User: The target is a bacterial GST N-terminal domain-containing protein, and the binder is a nanobody. How does the starting design sit on it?

Target sequence: MNEPIHHGPLILYIKVGCGYCAKVLQAGQELGLVFDLKTVANPAVAEELIARGGKRQMPYLVDVDAGVEMYESDAIVEYLHQKFGPKE

Starting nanobody: QVQLVESGGGLVQAGGSLRLSCAASGSTSNIDRMGWYRQAPGKQRELVAAISDDGEAHYGDFVKGRFTISRGNAKNTVYLQMNSLSVEDTAVYYCAAHKRITYFISYVYWGQGTQVTVSS

Backbone model:
């Protein structure tokens, strides 16, 4: 298991078996990030996702310290690489 | 930028009621959801209630019909009516406003929080 880097809380809303969610999880692993995972199989989590993001769509990222939330796996991956990846 | 000011917290006996208010000011365009979250010591911040521009409301499962979120005449103000309060409701209550920046990205603004303390 990779040692996580120091970062503020990252919440990721997911669905089991979701390929788009897997893409984000893989990017996080490559960057040494640890997500607080919330699965929408729990109806309370699905309600929370809709309250935060406006629709029941996964994956959804919450970067707590930055106050940024977003949909779309490709946008999330780009965001994570820009914020936590090597500066080129 | 968006500033959020909460009011209405305080000390109340179990079984009692409180009404929280939150007013948003500043660059309030594109705020499409406002709501309340709470955090008790040693616990994670959790959804209490949220309301969208179209008036659709969502509640945390622990609310069980006891709380009602509503929007003021100007859509930049929200209220939380809290009835049948118990000691488990003791927490700091934070107002939150979600401002849509792009199609996929929102910024979330938070108030400083207002303390609610429920005594037995």
């Amino acid at each position: 298991m990779n040692e996580p880097i120091h970062h503020g809380p990252l919440i990721l809303y997911i669905k089991v078996g979701c390929g788009y969610c897997a893409k984000v999880l893989q990017a996080g692993q490559e960057l040494g990030l640890v997500f607080d995972l919330k699965t929408v199989a729990n109806p309370a989590v699905a309600e929370e996702l809709i309250a935060r993001g406006g629709k029941r769509q996964m994956p959804y990222l919450v970067d707590v310290d930055a106050g940024v939330e977003m949909y779309e796996s490709d946008a999330i991956v780009e965001y994570l690489h820009q914020k936590f990846g090597p500066k080129e | 930028q968006v500033q959020l000011v909460e009011s209405g917290g305080g000390l109340v006996q179990a079984g009692g009621s409180l009404r929280l208010s939150c007013a948003a000011s500043g660059s309030t365009s594109n705020i499409d959801r406002m709501g309340w979250y709470r955090q008790a010591p040693g616990k994670q911040r959790e959804l209490v209630a949220a309301i969208s521009d179209d008036g659709e409301a969502h509640y945390g499962d622990f609310v069980k019909g006891r709380f009602t979120i509503s929007r003021g005449n100007a859509k930049n103000t929200v209220y939380l009516q809290m009835n049948s309060l118990s000691v488990e409701d003791t927490a700091v209550y934070y107002c939150a406003a979600h401002k849509r920046i792009t199609y996929f990205i929102s910024y979330v603004y938070w108030g400083q929080g207002t303390q609610v303390t429920v005594s037995s």

Expert: The structures and binding effects described here are all computed predictions, not measurements. Numbering runs sequentially along each chain, without an antibody scheme.

The nanobody's CDR3 loop lies along a target strand, with the backbones of Phe104, Ser106 and Val108 hydrogen bonded to those of target Tyr71, Glu69 and Gly67. A second patch covers a target helix. There, binder Arg33 and His98 bond to the backbone at the helix's end, while binder Leu47, Ala50, His58 and Asp61 rest along its side.

User: What happens with Arg33 to His and Tyr59 to Arg?

Expert: Arg33, in CDR1, bonds to the backbone of target Ala51 and Arg52, while Tyr59, in CDR2, only grazes target Glu47. The variant is predicted to be very harmful. No reliable bound arrangement emerges. Losing arginine's hold on the helix is a plausible cause, though the mutations are not separated here.

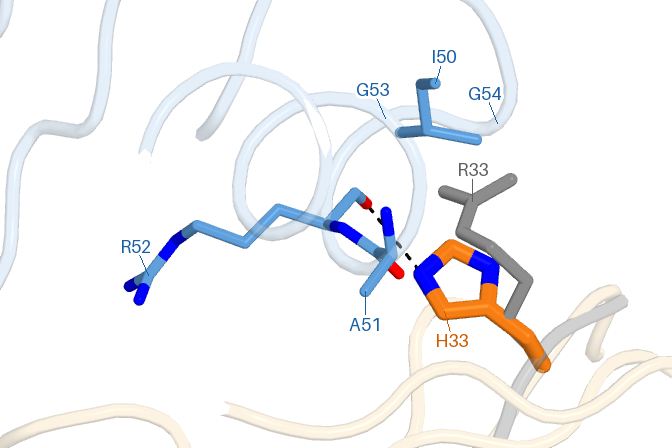
Arg33 to His near target Ala51 and Arg52, with the old side chain gray, the new one orange and target residues blue. Here and below, any dashes link polar atoms that lie close in one sampled model; the text goes by what most predictions agree on, which may be fewer bonds.

User: What about His98 to Arg with Phe104 to Tyr?

Expert: Both are in CDR3. His98 bonds to the backbone of target Arg52, and Phe104 rests on target Tyr71, Glu72 and Ala75. Together the mutations are expected to reduce affinity. Both new residues keep the backbone bonds, but Tyr104 packs only against target Glu72, and binder Arg33 loses its hold on target Arg52 and Gly53. A second arginine may disturb the first.

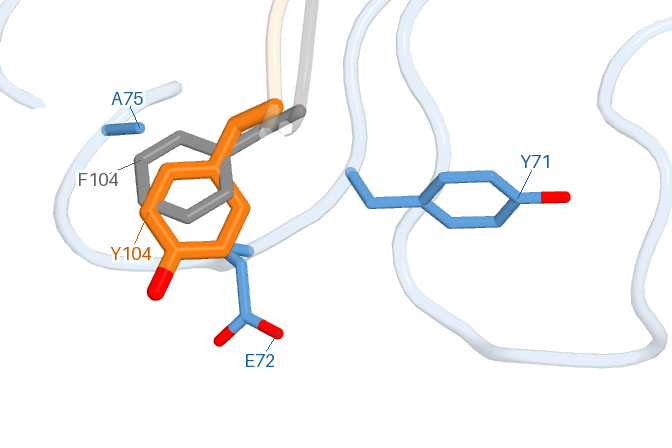
Phe104 to Tyr beside target Tyr71, Glu72 and Ala75.

User: And Phe104 to Tyr with Ile105 to Val?

Expert: Next to Phe104 and its patch around target Tyr71, Ile105 leans on target Met70. This pair is predicted to boost binding and becomes the working design. Tyr104 keeps the backbone bond and touches target Glu72, while Val105 still meets Met70. These contacts do not explain the gain, and neither mutation can take sole credit.

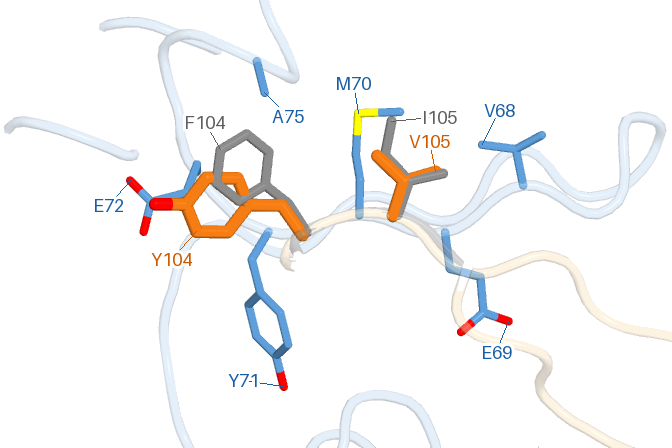
Phe104 to Tyr and Ile105 to Val along target Met70, Tyr71 and Glu72.

User: How do Arg33 to Tyr and His98 to Tyr fare?

Expert: In the working design, both old residues bond to the backbone of target Arg52, and Arg33 also bonds to that of Gly53. The change is predicted to destabilize the complex severely. The variant has no dependable placement, perhaps because two bulky rings cannot reproduce those polar contacts.

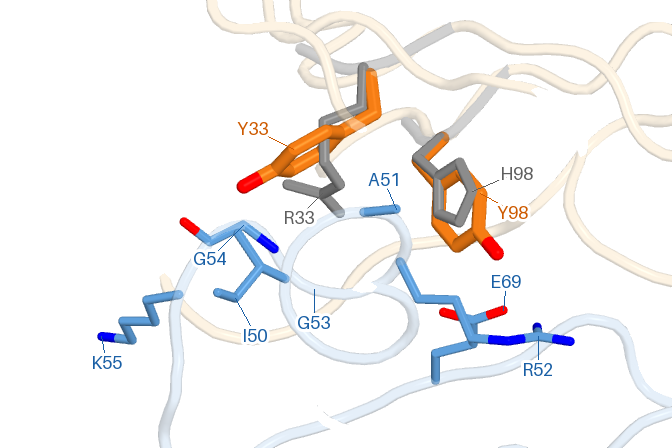
Arg33 to Tyr and His98 to Tyr, laid onto the earlier design's pose near target Arg52 and Gly53.

User: What does Arg33 to Gln do alone?

Expert: Besides its backbone bonds, Arg33 lies against target Arg52, Gly53 and Gly54. Replacing it is expected to reduce affinity sharply, and the nanobody's position becomes uncertain. Glutamine can donate hydrogen bonds, but it is shorter and neutral. The exposed carbonyls at a helix's end probably favor arginine's reach and positive charge.

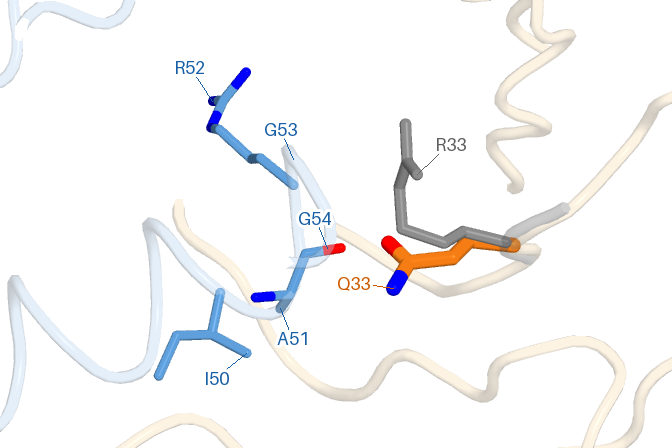
Arg33 to Gln near target Arg52, Gly53 and Gly54.

User: What about His58 to Arg, Tyr107 to Leu and Val108 to Thr?

Expert: His58, in CDR2, hydrogen bonds to target Glu47 and touches Ile50. In CDR3, Tyr107 covers target Gly67 and Val68, and Val108 meets target Glu69. The combination is predicted to diminish binding. That is despite a salt bridge from Arg58 to Glu47 and a hydrogen bond from Thr108 to Glu69. Packing on both glutamates and Gly67 is lost, and the new polar pairs may not repay the cost of shedding water.

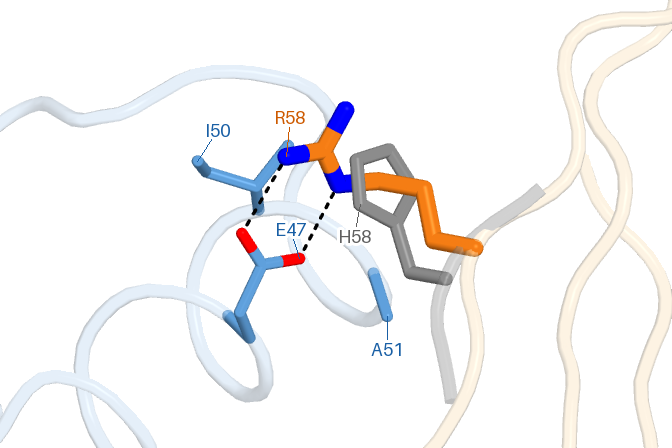
His58 to Arg beside target Glu47 and Ile50.

User: And Ile101 to Leu, Tyr107 to Arg and Val108 to Ala?

Expert: Ile101, in CDR3, has no lasting target contact, while the other two span target Gly67 to Glu69. This variant is expected to enhance affinity, and all three mutations carry forward. Leu101 remains without a steady partner, Arg107 touches Gly67, and Ala108 keeps the backbone bond to it. Binder Arg33 and His98 each give up a contact, so the gain has no obvious structural source, although added positive charge may suit this acidic target.

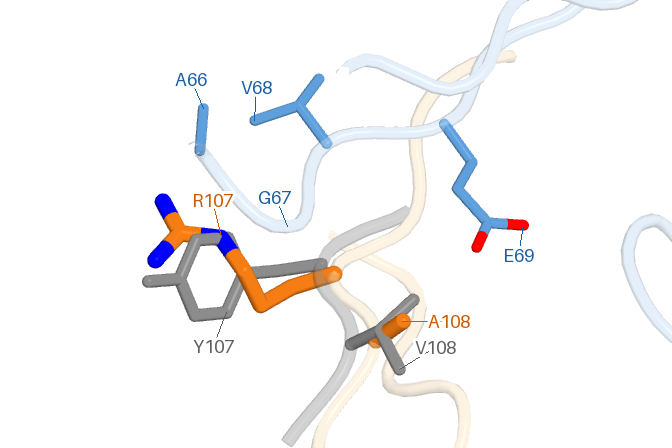
Tyr107 to Arg and Val108 to Ala along target Ala66 to Glu69.

User: What comes of Val105 to Leu?

Expert: Val105 sits against target Met70. The mutation is predicted to stabilize the complex and joins the working design. Leu105 touches the same methionine, but contacts appear nearby: binder Arg100 bonds to the backbone of target Gly53, and binder Tyr103 and Tyr104 meet target Glu72 and Tyr71, respectively. Leucine's shape may seat the whole loop better.

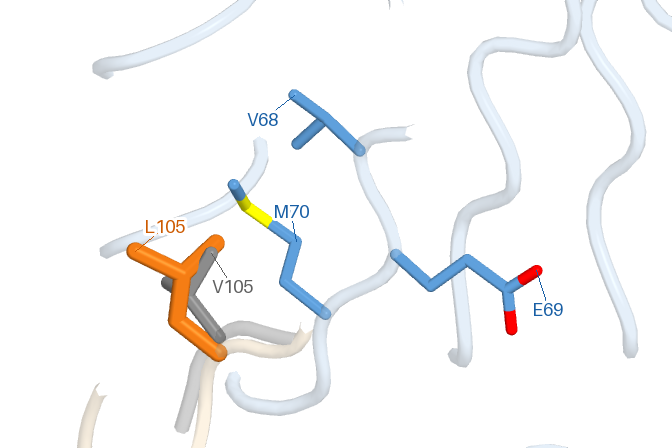
Val105 to Leu beside target Met70.

User: How about Tyr104 to Ala?

Expert: Tyr104 now lies across target Tyr71, Glu72 and Ala75. Trimming it is predicted to be harmful. Ala104 retains the backbone bond and the Glu72 contact but no longer packs against Tyr71 or Ala75, suggesting that the ring contributes useful buried surface.

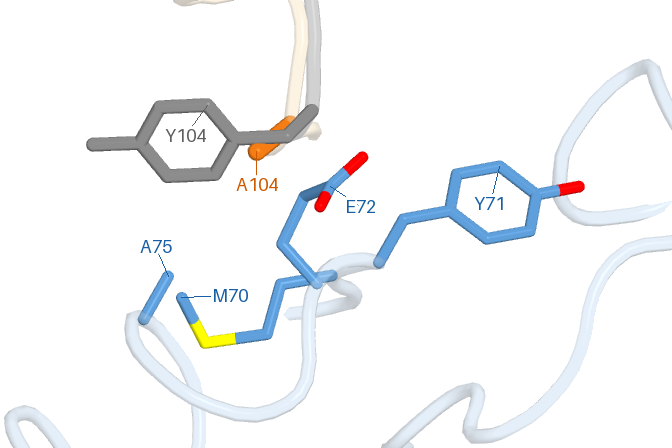
Tyr104 to Ala near target Tyr71, Glu72 and Ala75.

User: What about Arg33 to Thr, Tyr104 to Trp and Ala108 to Asn?

Expert: Arg33 holds the backbone of target Arg52, while Tyr104 and Ala108 pair with target Tyr71 and Gly67. These mutations are predicted to diminish binding greatly, leaving no trustworthy model of the contacts. Removing Arg33 could be enough, so little follows about tryptophan or asparagine.

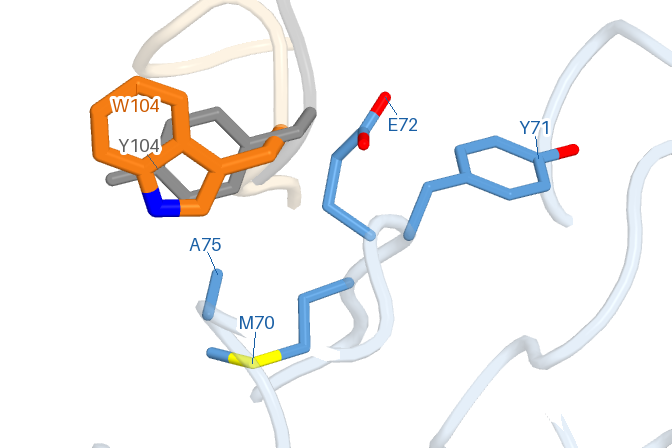
Tyr104 to Trp near target Tyr71, Glu72 and Ala75.

User: And Ser106 to Gly?

Expert: Ser106 pairs its backbone with target Glu69, midway along the strand. Glycine here is expected to reduce affinity substantially. The backbone bond survives, but binder His98 loses a hydrogen bond to Glu69, and binder Arg107 stops packing against target Gly67. Glycine's flexibility probably makes the extended strand costlier to hold in place.

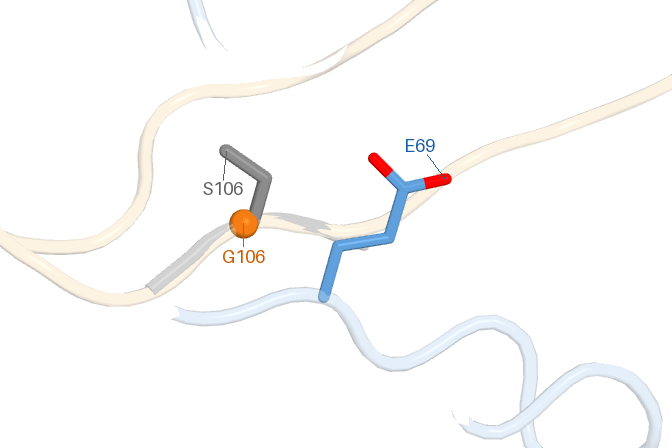
Ser106 to Gly opposite target Glu69.

User: What happens with Arg100 to Ser, Tyr104 to Glu and Arg107 to Lys?

Expert: Arg100 and Arg107 bond to the backbone at target Gly53 and Ala66, respectively, and Tyr104 covers the patch around target Glu72. The set is predicted to be highly harmful. No convincing bound structure results. Putting a negative charge beside Glu72 while removing the ring may contribute, as may losing either arginine.

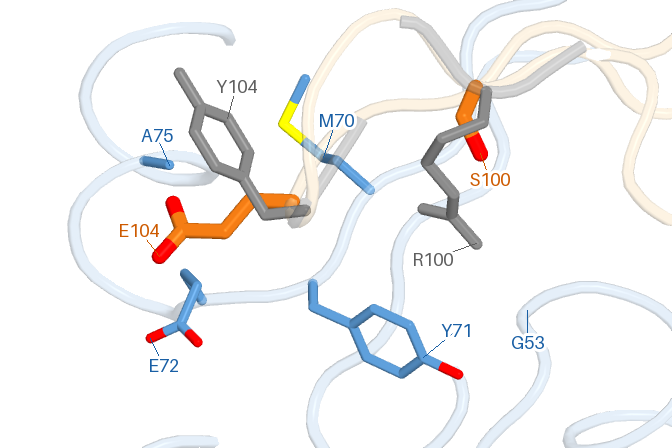
Tyr104 to Glu and Arg100 to Ser, laid onto the earlier design's pose near target Gly53, Tyr71 and Glu72.

User: How do His98 to Lys and Ser106 to Ile fare?

Expert: His98 touches target Arg52, and both old residues bond to target Glu69. The pair is predicted to destabilize the complex. Ile106 adds packing against target Gly53, Tyr60 and Glu69. Lys98 forms a salt bridge with Glu69 and bonds to Arg52's backbone, but sits near that arginine's positive charge. Binder Arg33 loses its grip there, as in the Arg98 variant, so a long cation at 98 may interfere with it.

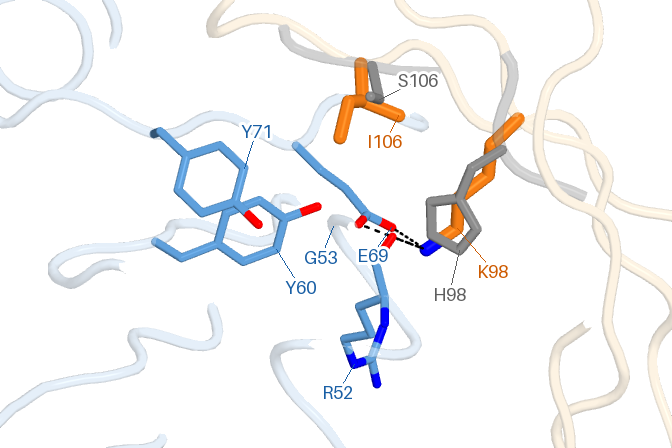
Ser106 to Ile and His98 to Lys among target Arg52, Tyr60 and Glu69.

User: What about Tyr104 to Phe, Ser106 to Ile and Arg107 to Asp?

Expert: The old residues bond to the backbone of target Tyr71, Glu69 and Ala66, respectively. This variant is predicted to diminish binding markedly. Phe104 keeps the ring's contacts and Ile106 adds packing, but Asp107 hardly reaches the target. The nanobody shifts, and its Arg33 loses the bond to target Arg52. Aspartate, a poor strand former facing an acidic target, is a reasonable suspect.

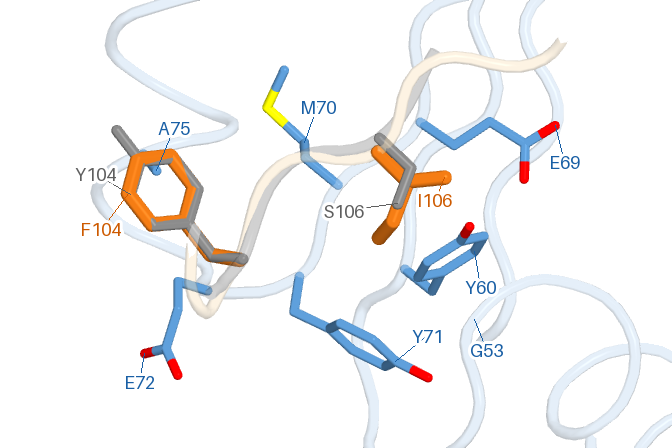
Tyr104 to Phe and Ser106 to Ile near target Tyr60, Glu69 and Tyr71.

User: And Leu105 to Asp, Ser106 to Asn and Arg107 to Lys?

Expert: This stretch contacts target Met70, Glu69 and Ala66, in that order. Changing it is predicted to destabilize the complex greatly, and the new contacts cannot be placed reliably. Aspartate is a poor partner for methionine, and neither it nor asparagine favors strands, which may undermine the pairing.

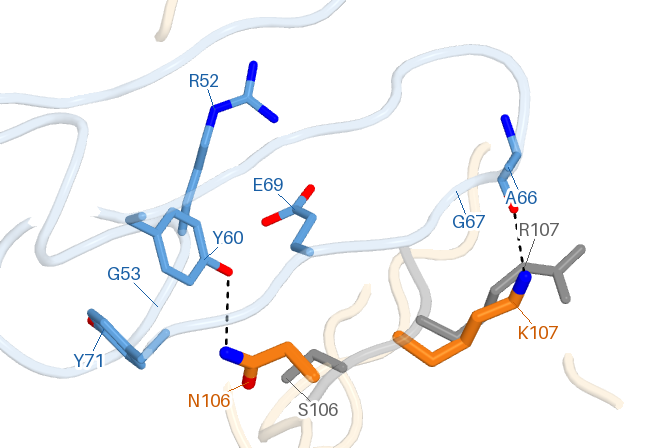
Ser106 to Asn and Arg107 to Lys near target Ala66, Gly67 and Glu69.

User: What does Ser106 to Ile do alone?

Expert: Serine's contact is its backbone bond to target Glu69. The mutation is predicted to be harmless but no clear gain, so the working design keeps serine. Ile106 preserves the bond and nestles against target Tyr60, Glu69 and Tyr71, showing that extra contact need not help. The losses in the earlier Ile106 variants therefore probably involve their other mutations.

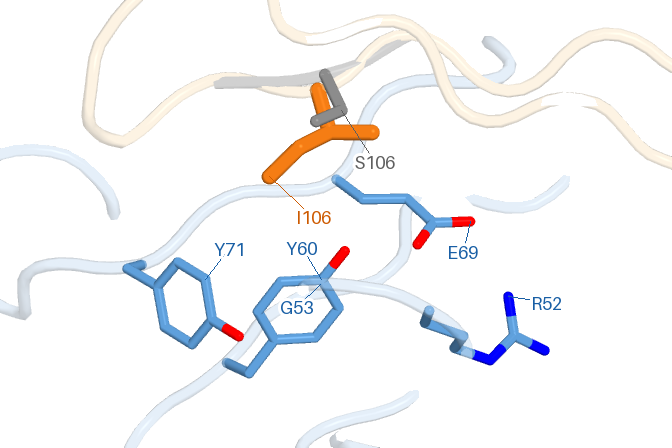
Ser106 to Ile beside target Tyr60, Glu69 and Tyr71.

User: How about His58 to Ile with Arg107 to Phe?

Expert: His58 bonds to target Glu47, and Arg107 to the backbone of target Ala66. The two mutations are expected to reduce affinity steeply. Ile58 touches target Ile50 and Phe107 touches target Val68, but both hydrogen bonds disappear, and binder Leu47 leaves target Glu48. Nonpolar contact apparently cannot make up for these combined losses.

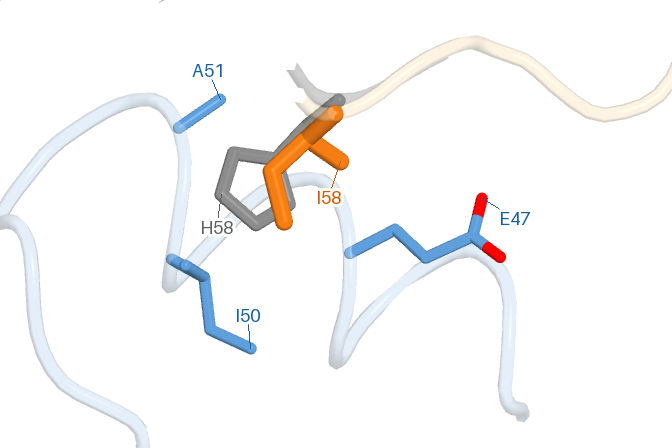
His58 to Ile near target Glu47 and Ile50.

User: How does Arg33 to His fare on its own?

Expert: Arg33 bonds to the backbone of target Arg52 and lies against Gly53. Histidine is predicted to be very harmful here. It only skims target Ala51 to Gly54, and binder His58 loses packing against target Glu47. Like glutamine, it probably lacks the necessary reach and charge.

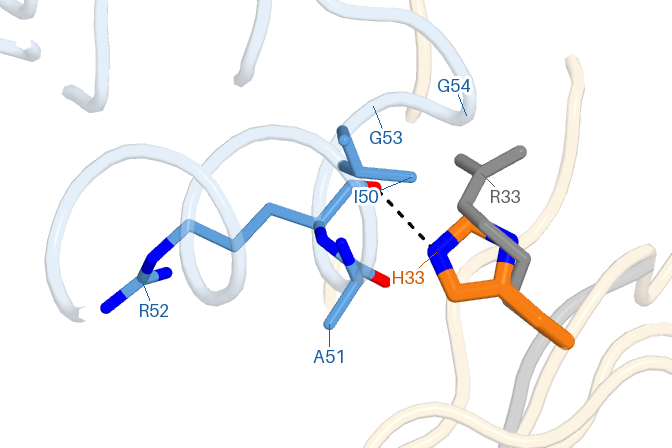
Arg33 to His near target Ala51 to Gly54.

User: And Leu105 to Arg with Arg107 to Ile?

Expert: Leu105 rests on target Met70, while Arg107 contacts target Ala66 and Gly67. This pair is expected to leave affinity about unchanged and is not carried forward. Arg105 still lies against Met70, plausibly through its hydrocarbon stem, and Ile107 meets target Val68. Both sites may be tolerant, or the effects may cancel, with net charge preserved.

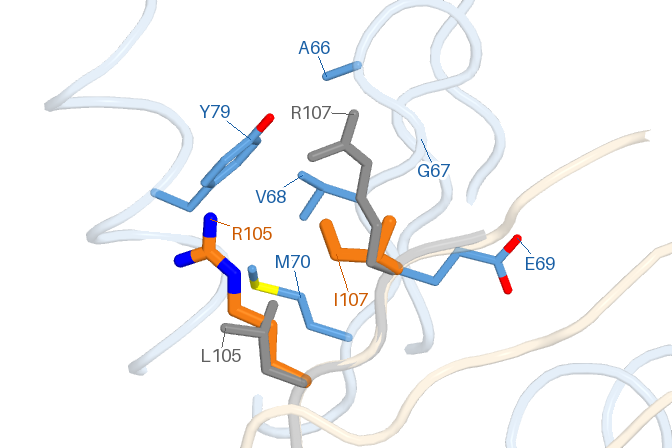
Leu105 to Arg and Arg107 to Ile along target Ala66 to Met70.

User: Which design comes out best overall, and what does this target want?

Expert: The best design carries Ile101 to Leu, Phe104 to Tyr, Ile105 to Leu, Tyr107 to Arg and Val108 to Ala. Together they are expected to enhance affinity greatly over the start, with a confidently modelled interface.

Final sequence: QVQLVESGGGLVQAGGSLRLSCAASGSTSNIDRMGWYRQAPGKQRELVAAISDDGEAHYGDFVKGRFTISRGNAKNTVYLQMNSLSVEDTAVYYCAAHKRLTYYLSRAYWGQGTQVTVSS

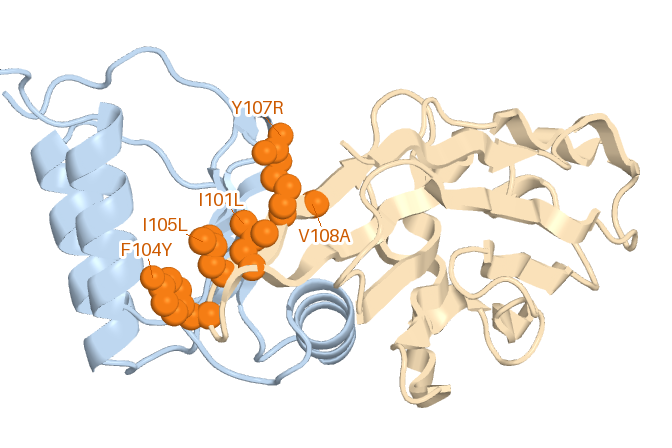
The whole final complex, with the target pale blue, the binder pale orange and side chains that differ from the start as orange spheres.

The predictions favor a binder that holds both the helix and the strand. At the helix, they favor arginine at binder position 33 for the backbone around target Arg52, since every variant replacing it fares far worse. They also favor keeping binder His58 beside target Glu47 and binder His98 beside target Arg52 and Glu69, though that evidence comes from combined mutations.

Along the strand, they favor backbone pairing through binder positions 104, 106 and 108, with an aromatic ring at 104, leucine at 105 against target Met70, and serine or isoleucine at 106. Binder Arg107 and Ala108 are supported as part of a group. The predictions argue against glycine at 106, alanine at 104 and, less directly, long cations at 98 or acidic side chains at 104, 105 and 107.